# Mutating a nanobody against the ribonuclease P protein component

The target is the protein component of ribonuclease P from Chitinophaga, or possibly one domain of it.

Target sequence: MVIAIKTYSFTKEERLKSRKLIETLFREGKAFSVFPYRVVYMPLPPADSKYPVQAGFSASSRHFPHAVDRNRVKRLTRECYRLQKHSLYTHLEQQATQLAVFFIYTDKKIADFSTLQHKISVILNRLKKETGITKA

Starting nanobody: QVKLEESGGGLVQAGRSLRLSCAASEHLSNFLKLGWFRQAPGKERESVAVIYSESGRTSYADSVKGRFTISRDNAKKTLYLQMNSLKPEDTAVYYCAARRIEDPEFASWGQGTQVTVSS

Predicted starting complex, target first:
């Protein structure tokens, strides 16, 4: 029996929801931008979680005053992440690293799926570099 | 979109105290953090004090540590800055500011209140 559908799931344990952790992330974390995203991230202490990443998603309330639009942007971002996350997971497991990350959509226009898919792939590669042990 | 309005500025003798207030048009818990900034004539705006909404953790500029205290009253939607042992170099326009999670930096600002410290 194949469980291929669950391989691409995005469960509650993978969501960054703790207000205290989110605040710590924005206080102590590092950030970079890959338009239309701003990305904030930090390593976490080892945990019992079977997933190496807690990920959160947000959209600017200044650019998207209506919740339906913010939810649409967050859903698109989450889908792009869900489909591509496993290479980051493999990297972090090999590094014995846990990560908190927050994706903030900063443009006032919602880009198409293929554009966002590409931008998320760039972000994930950048996160692998930023969390790697090897130095120049 | 949020309105921030500072009050409590004025002329004060060195060594005395002053308390600034900032009234917000929405609950302070809607923000990641709030802060006080100041700008002296001919200088860049600088951070004075910051408070995080969830934890209440604070940070201060080195020049004001031990003299200034940031605090809040969530029920009154008001941010405070208690300024003790004031010095002439504290003379500046003081601004209240707030930052939401989705903003890359502080994006909501008050109009400012003048503080002048005479020797």
């Amino acid at each position: 029996m194949v469980i291929a559908i669950k391989t691409y799931s995005f469960t509650k344990e993978e969501r960054l929801k703790s207000r205290k952790l989110i605040e710590t992330l924005f206080r102590e974390g590092k950030a970079f931008s890959v338009f239309p995203y701003r990305v904030v991230y930090m390593p976490l202490p080892p945990a019992d979680s079977k997933y190496p990443v807690q990920a959160g998603f947000s959209a600017s309330s200044r650019h998207f005053p209506h919740a339906v639009d913010r939810n649409r942007v967050k859903r698109l971002t989450r889908e792009c992440y869900r489909l591509q996350k496993h290479s980051l997971y493999t990297h972090l497991e090999q590094q014995a690293t846990q990560l908190a990350v927050f994706f903030i959509y900063t443009d006032k226009k919602i880009a198409d799926f293929s554009t966002l898919q590409h931008k998320i792939s760039v972000i994930l590669n950048r996160l692998k570099k930023e969390t790697g042990i090897t130095k120049a | 979109q949020v309105k921030l309005e500072e009050s409590g500025g004025g002329l004060v003798q060195a060594g005395r105290s002053l308390r600034l207030s900032c009234a917000a048009s929405e609950h302070l818990s809607n923000f990641l953090k709030l802060g006080w900034f100041r700008q002296a004539p001919g200088k860049e705006r600088e951070s004075v004090a910051v408070i995080y909404s969830e934890s209440g953790r604070t940070s201060y500029a080195d020049s004001v540590k031990g003299r200034f205290t940031i605090s809040r009253d969530n029920a009154k939607k008001t941010l405070y800055l208690q300024m003790n042992s004031l010095k002439p170099e504290d003379t500046a326009v003081y601004y209240c500011a707030a930052r939401r999670i989705e903003d890359p930096e502080f994006a909501s600002w008050g109009q400012g209140t003048q503080v002048t410290v005479s020797s």

The site spans target helix residues R19, K20, I22, E23, F26 and R27, strand residues including S58, S60 and F102, and loop residues including S61 and R62. Numbering is sequential along each chain and follows no antibody scheme.

All structures and binding effects here are computed, not measured, and may be mistaken. Each variant is compared with the parent sequence, the best design so far. Mutations are always in the nanobody.

## L to V at position 32, R to I at position 99

L32 in CDR1 rests against target E23 and F26, while R99 in CDR3 only grazes F26. The variant ranks lower than the parent sequence and cannot be placed reliably on the target. Valine may be too short to reach the aromatic ring.

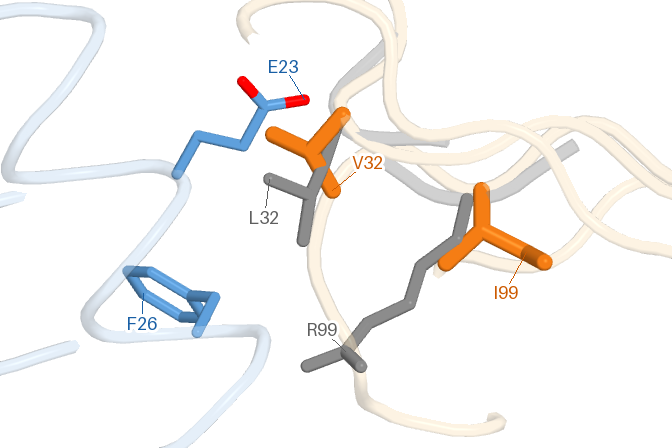
L32V and R99I overlaid on the parent pose near target E23 and F26, with old side chains gray, new ones orange and target residues blue. Throughout, dashed lines are the polar contacts of just the one model drawn; the description keeps to bonds found in a majority of the models.

## Y to E at position 52, R to T at position 57

In CDR2, Y52 contacts target E23 and R27, and R57 lies against R27 despite their shared positive charge. The calculation disfavors this pair and leaves its pose uncertain. Glutamate may both lose aromatic packing and repel target E23.

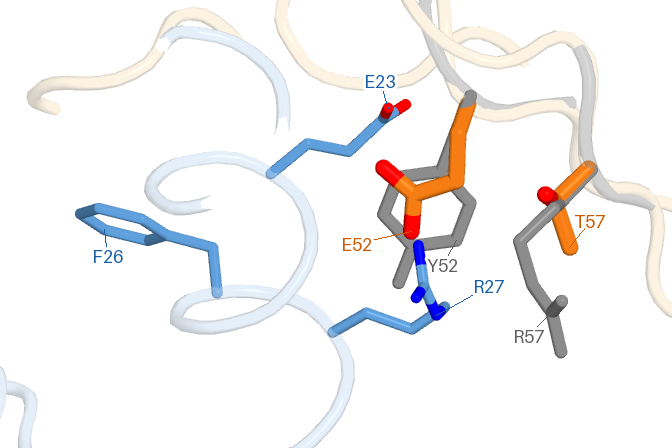
Y52E and R57T overlaid on the parent pose near target E23, F26 and R27.

## S to I at position 55, R to Q at position 99

S55 hydrogen-bonds to target E23, and R99 brushes target F26. Predicted binding is weaker, with no dependable pose. Isoleucine lacks serine's hydroxyl, which may cost a hydrogen bond.

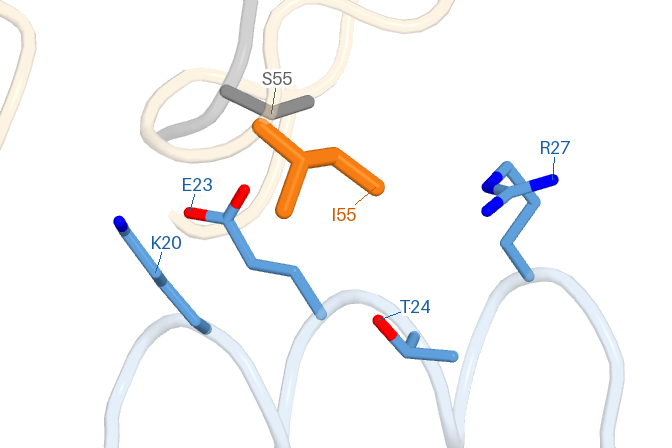
S55I beside target K20, E23, T24 and R27.

## Y to H at position 52, R to Q at position 99, A to R at position 107

Y52 leans on target E23 and R27, while R99 and A107 just reach target F26 and R62, respectively. This variant scores below the parent sequence. Its contacts are unresolved, but histidine offers less packing surface, and arginine could repel target R62.

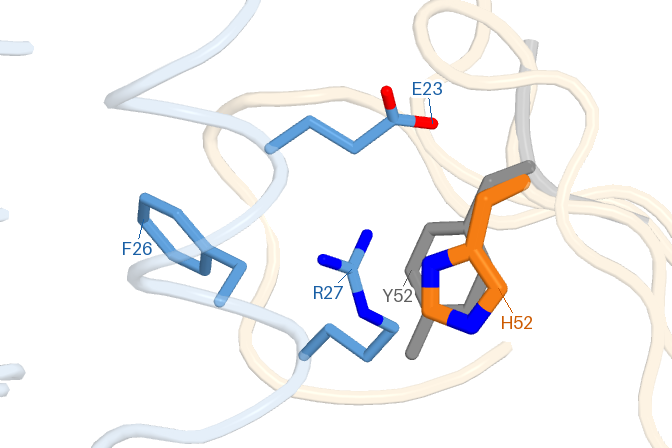
Y52H overlaid on the parent pose near target E23, F26 and R27.

## S to E at position 29, L to E at position 32, R to A at position 100

L32 meets target E23 and F26, while S29 skims target R19 and R100 skims target S61. The result is a poorer predicted binder of uncertain placement. A carboxylate at position 32 probably suits neither its acidic nor its aromatic neighbor.

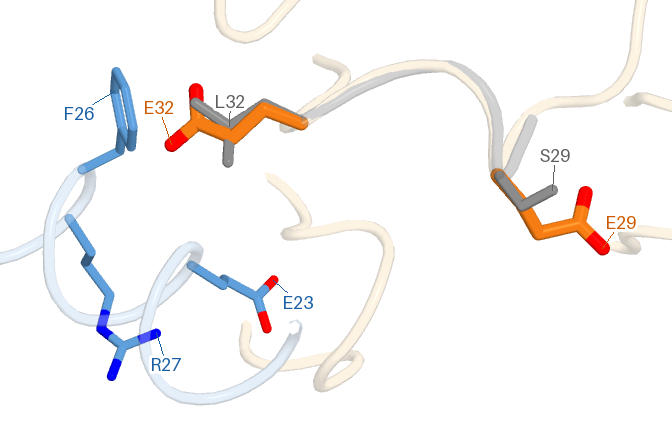
L32E and S29E overlaid on the parent pose near target E23, F26 and R27.

## E to K at position 54, S to R at position 55, I to L at position 101

E54 forms a salt bridge with target R19, S55 bonds to target E23, and I101 nestles against target I22, F26 and F102. The variant is predicted to bind more weakly. No clear pose emerges, though reversing the charge facing R19 is a plausible cause.

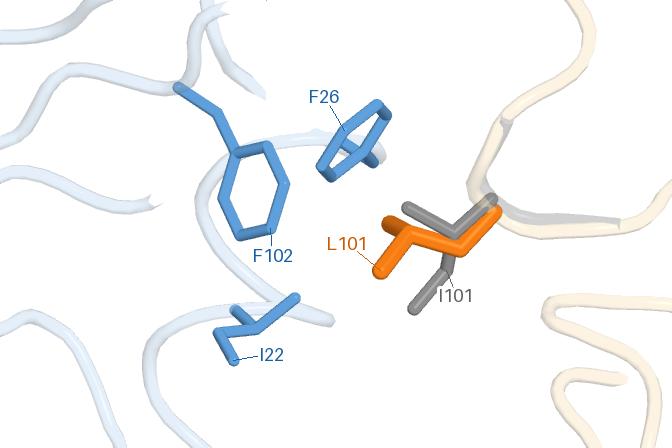
I101L overlaid on the parent pose near target I22, F26 and F102.

## S to N at position 55, I to L at position 101

These mutations alter the serine bonded to target E23 and the isoleucine on the target's hydrophobic patch. Together they rank lower, without a reliable pose. Each keeps its chemical class, so side-chain shape may matter at either position.

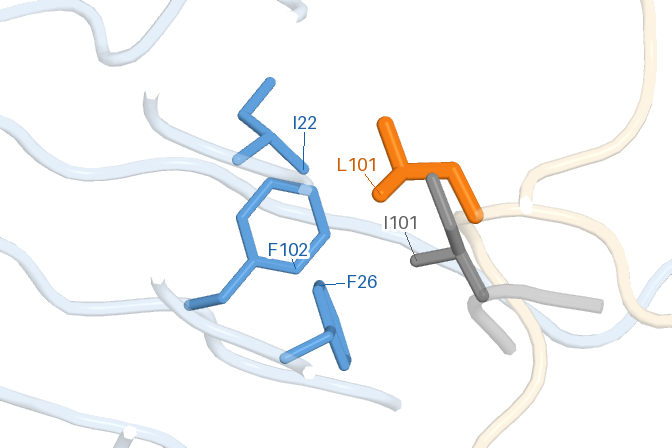
I101L beside target I22, F26 and F102.

## F to P at position 31, Y to W at position 52

F31 has no consistent target contact, and Y52 sits against target E23 and R27. This variant is predicted to bind far more tightly and becomes the parent sequence.

W52 keeps tyrosine's partners and also reaches target F26. P31 makes a backbone hydrogen bond to target R19, which nanobody N30 now touches too. The larger indole probably covers more of the helix, while proline may stiffen CDR1 in a useful shape. Their contributions cannot be separated here.

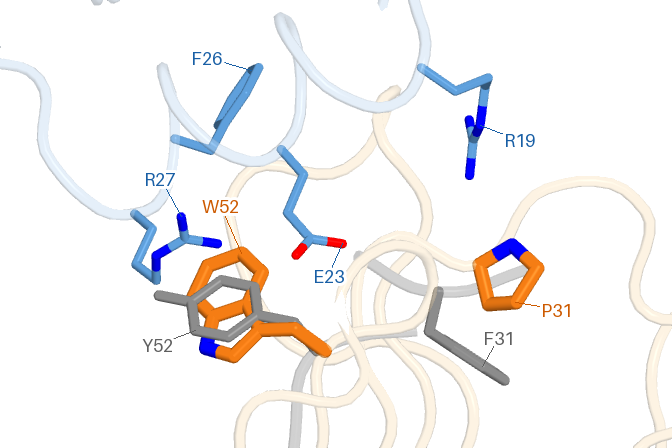
Y52W and F31P beside target R19, E23, F26 and R27.

## N to S at position 30, S to R at position 55, A to L at position 107

N30 contacts target R19, S55 bonds to target E23, and A107 lies at the fringe of target R62. The variant scores far below the new parent sequence, with its pose unresolved. Arginine may be too bulky for serine's place and could repel target R27.

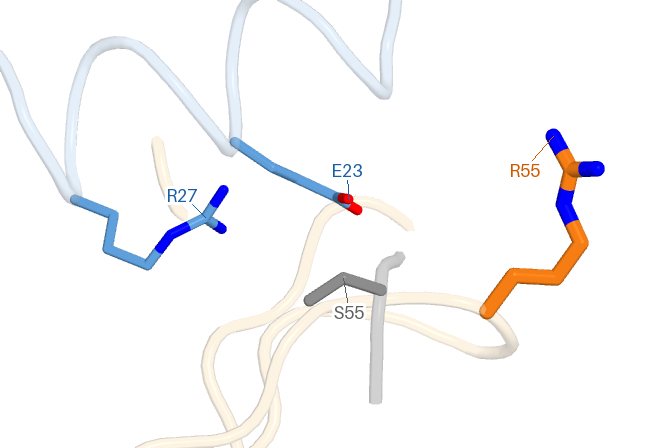
S55R beside target E23 and R27.

## I to V at position 101, D to E at position 103

I101 now touches target I22 and F102, and D103 hydrogen-bonds to target S61. The calculation strongly disfavors the pair. With no trustworthy pose, contacts cannot explain why such small changes cost so much.

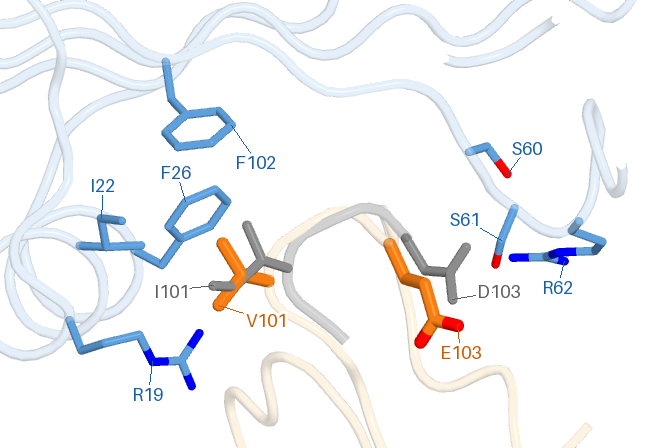
I101V and D103E overlaid on the parent pose near target I22, S61 and F102.

## P to E at position 31, R to L at position 57, E to G at position 102

P31 bonds to target R19, R57 abuts target R27, and E102 pairs backbone to backbone with target S60. Predicted binding is much weaker, and placement is uncertain. Losing proline and adding glycine may loosen CDR1 and CDR3.

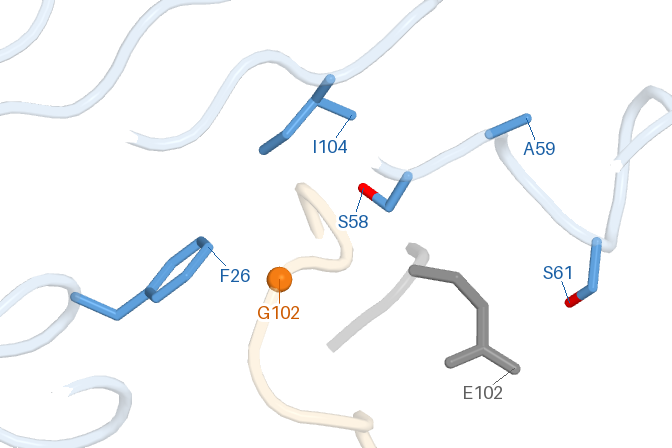
E102G overlaid on the parent pose near target S58, A59 and S61.

## W to Y at position 52, R to Q at position 57, E to D at position 102

W52 spans target E23, F26 and R27, R57 adjoins R27, and E102 bonds to the backbone of target S60. This variant ranks far lower.

Its new contacts look attractive: Q57 hydrogen-bonds to target R27, D102 forms a salt bridge with target K74, and D103 and E105 settle against target S61 and R62. However, Y52 does not reach target F26, and that loss may help outweigh the polar gains.

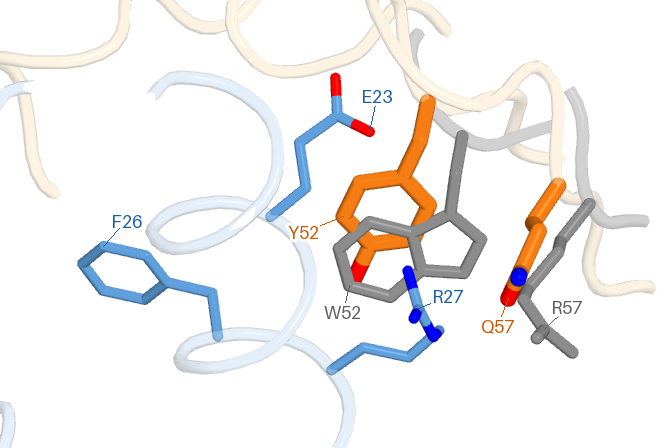
W52Y and R57Q beside target E23, F26 and R27.

## L to F at position 32, R to P at position 57, R to H at position 99

L32 and R99 both lie against target F26 in this parent sequence, and R57 meets target R27. The outcome is a much poorer predicted binder with no settled pose. The new rings may crowd F26, and proline could distort CDR2.

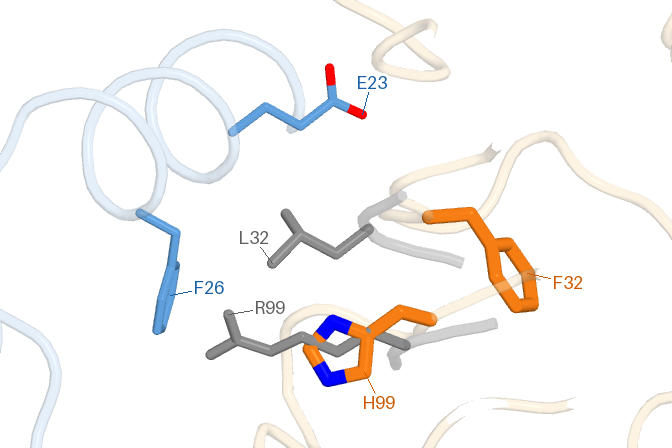
L32F and R99H beside target E23 and F26.

## L to K at position 32, E to Y at position 54

L32 touches target E23 and F26, while E54 pairs with target R19 next to K20. The variant scores far below the parent sequence. Its pose is unclear, but it probably sacrifices both hydrophobic packing and the salt bridge.

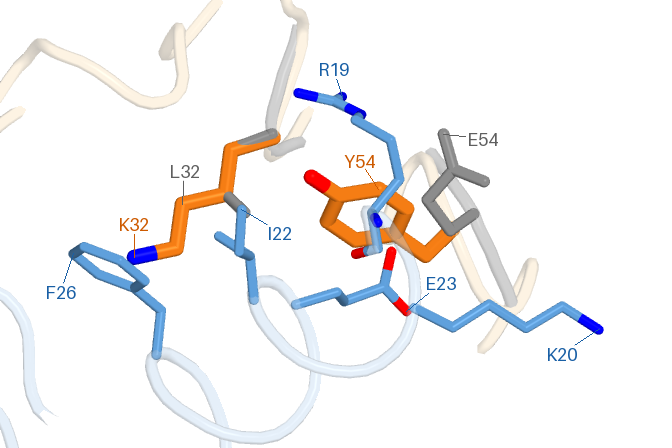
E54Y and L32K overlaid on the parent pose near target R19, K20, E23 and F26.

## K to A at position 33, R to Y at position 57, I to V at position 101

K33 makes no persistent target contact, R57 faces the like-charged target R27, and I101 rests on target I22 and F102. The calculation strongly favors this variant, which becomes the parent sequence.

Y57 lies against target R27 without the repulsion, and V101 keeps target F102 while adding a backbone hydrogen bond to target S58. A33 has no regular partner. Elsewhere, S55 gains a bond to target R27, E102 settles onto target S60, and R100 approaches the like-charged target R62. L32 loses its contact with target E23, and D103 its bond to target S61.

Shedding positive charge probably suits this basic site, although earlier variants that removed R57 ranked lower, so tyrosine's ring may matter. V101 also appeared in a strongly disfavored pair, a reminder that no mutation can take sole credit for a combination.

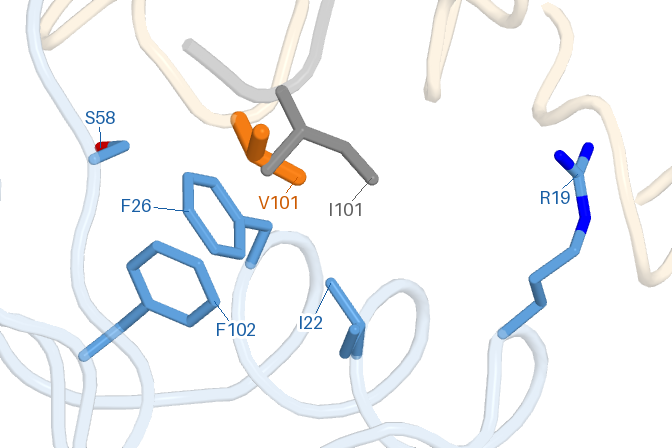
I101V beside target I22, F26, S58 and F102.

## N to V at position 30, L to D at position 32, V to G at position 101

N30 meets target R19, L32 now covers target I22 and F26, and V101 contacts target S58 and F102. Binding is predicted to be far weaker, with no reliable placement. Aspartate and glycine would likely leave the hydrophobic patch poorly covered.

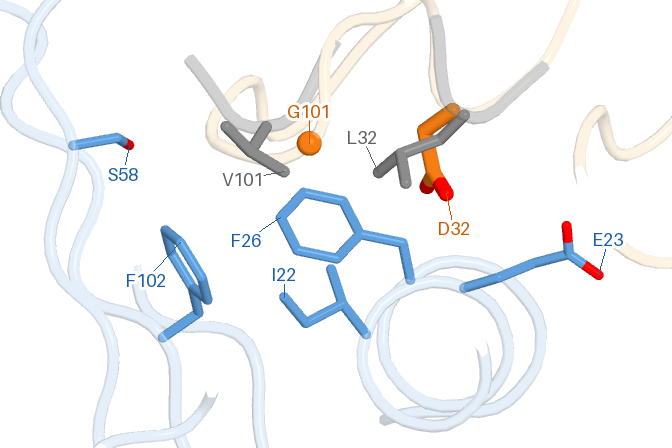
V101G and L32D overlaid on the parent pose near target I22, F26, S58 and F102.

## W to Y at position 52, E to S at position 54, P to V at position 104

W52 covers target E23, F26 and R27, E54 pairs with target R19, and P104 rests on target R38 and T106. The variant ranks much lower.

Y52 loses target F26, S54 trades the salt bridge for a hydrogen bond to target E23, and V104 keeps only target R38. The bonds from S55 to target R27 and V101 to target S58 also disappear. These losses probably outweigh L32 regaining target E23 and R100 moving clear of target R62.

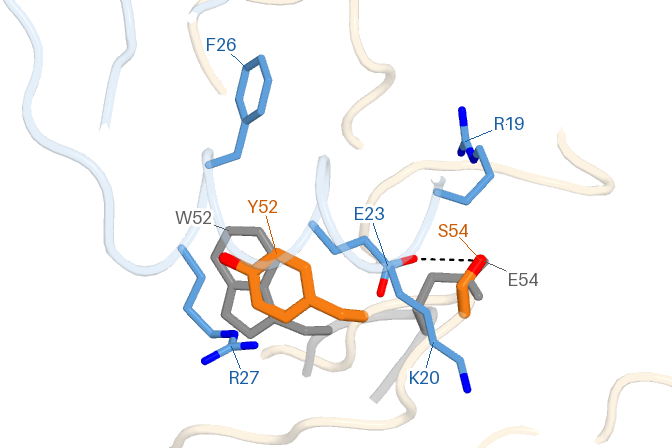
E54S and W52Y beside target R19, K20, E23, F26 and R27.

## E to G at position 54, V to P at position 101

E54 supplies the salt bridge to target R19, and V101 bonds through its backbone to target S58. This is a far poorer predicted binder, and its pose is undetermined. Glycine removes the charge, and proline, lacking an amide hydrogen, may disrupt the backbone bond.

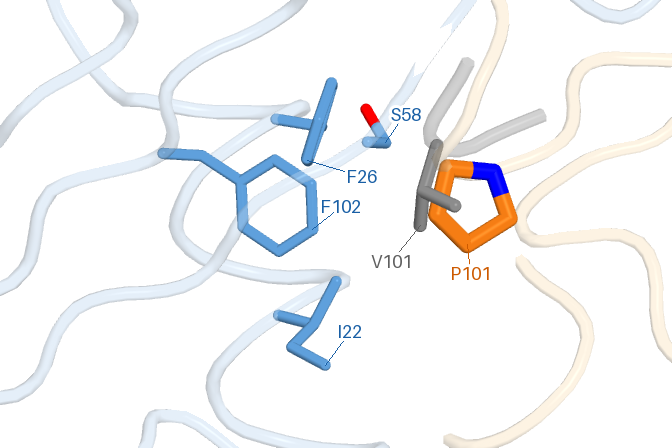
V101P beside target I22, F26, S58 and F102.

## The resulting design

The best design ranks far above the start. It carries F to P at position 31, K to A at position 33, Y to W at position 52, R to Y at position 57 and I to V at position 101, and its interface is modelled with confidence.

Final sequence: QVKLEESGGGLVQAGRSLRLSCAASEHLSNPLALGWFRQAPGKERESVAVIWSESGYTSYADSVKGRFTISRDNAKKTLYLQMNSLKPEDTAVYYCAARRVEDPEFASWGQGTQVTVSS

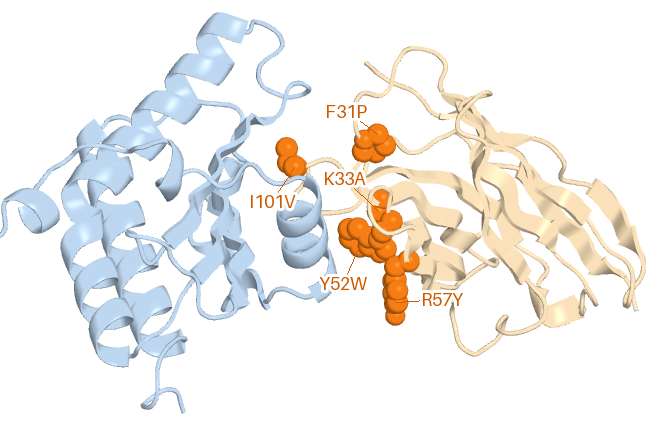
The whole complex, with the target pale blue, the nanobody pale orange and the mutated side chains as orange spheres.

## What this target wants from a binder

Because mutations always came in groups, preferences at single positions are inferences. Along the target helix, the predictions favor a large aromatic at nanobody position 52 that reaches target F26, an acid at 54 for target R19, a small hydroxyl at 55 for target E23 and R27, and an uncharged aromatic at 57. Nanobody N30 and P31 add contacts with target R19.

On the patch formed by target I22, F26 and F102, they favor aliphatic side chains: leucine at 32 and valine at 101. Further along CDR3, E102 engages target S60 and S61, and P104 covers target R38 and T106.

The predictions disfavor variants that put charge at 32, remove the acid at 54, enlarge 55, shrink the ring at 52, or place glycine or proline at 101. Extra polar contacts alone do not ensure a better predicted binder.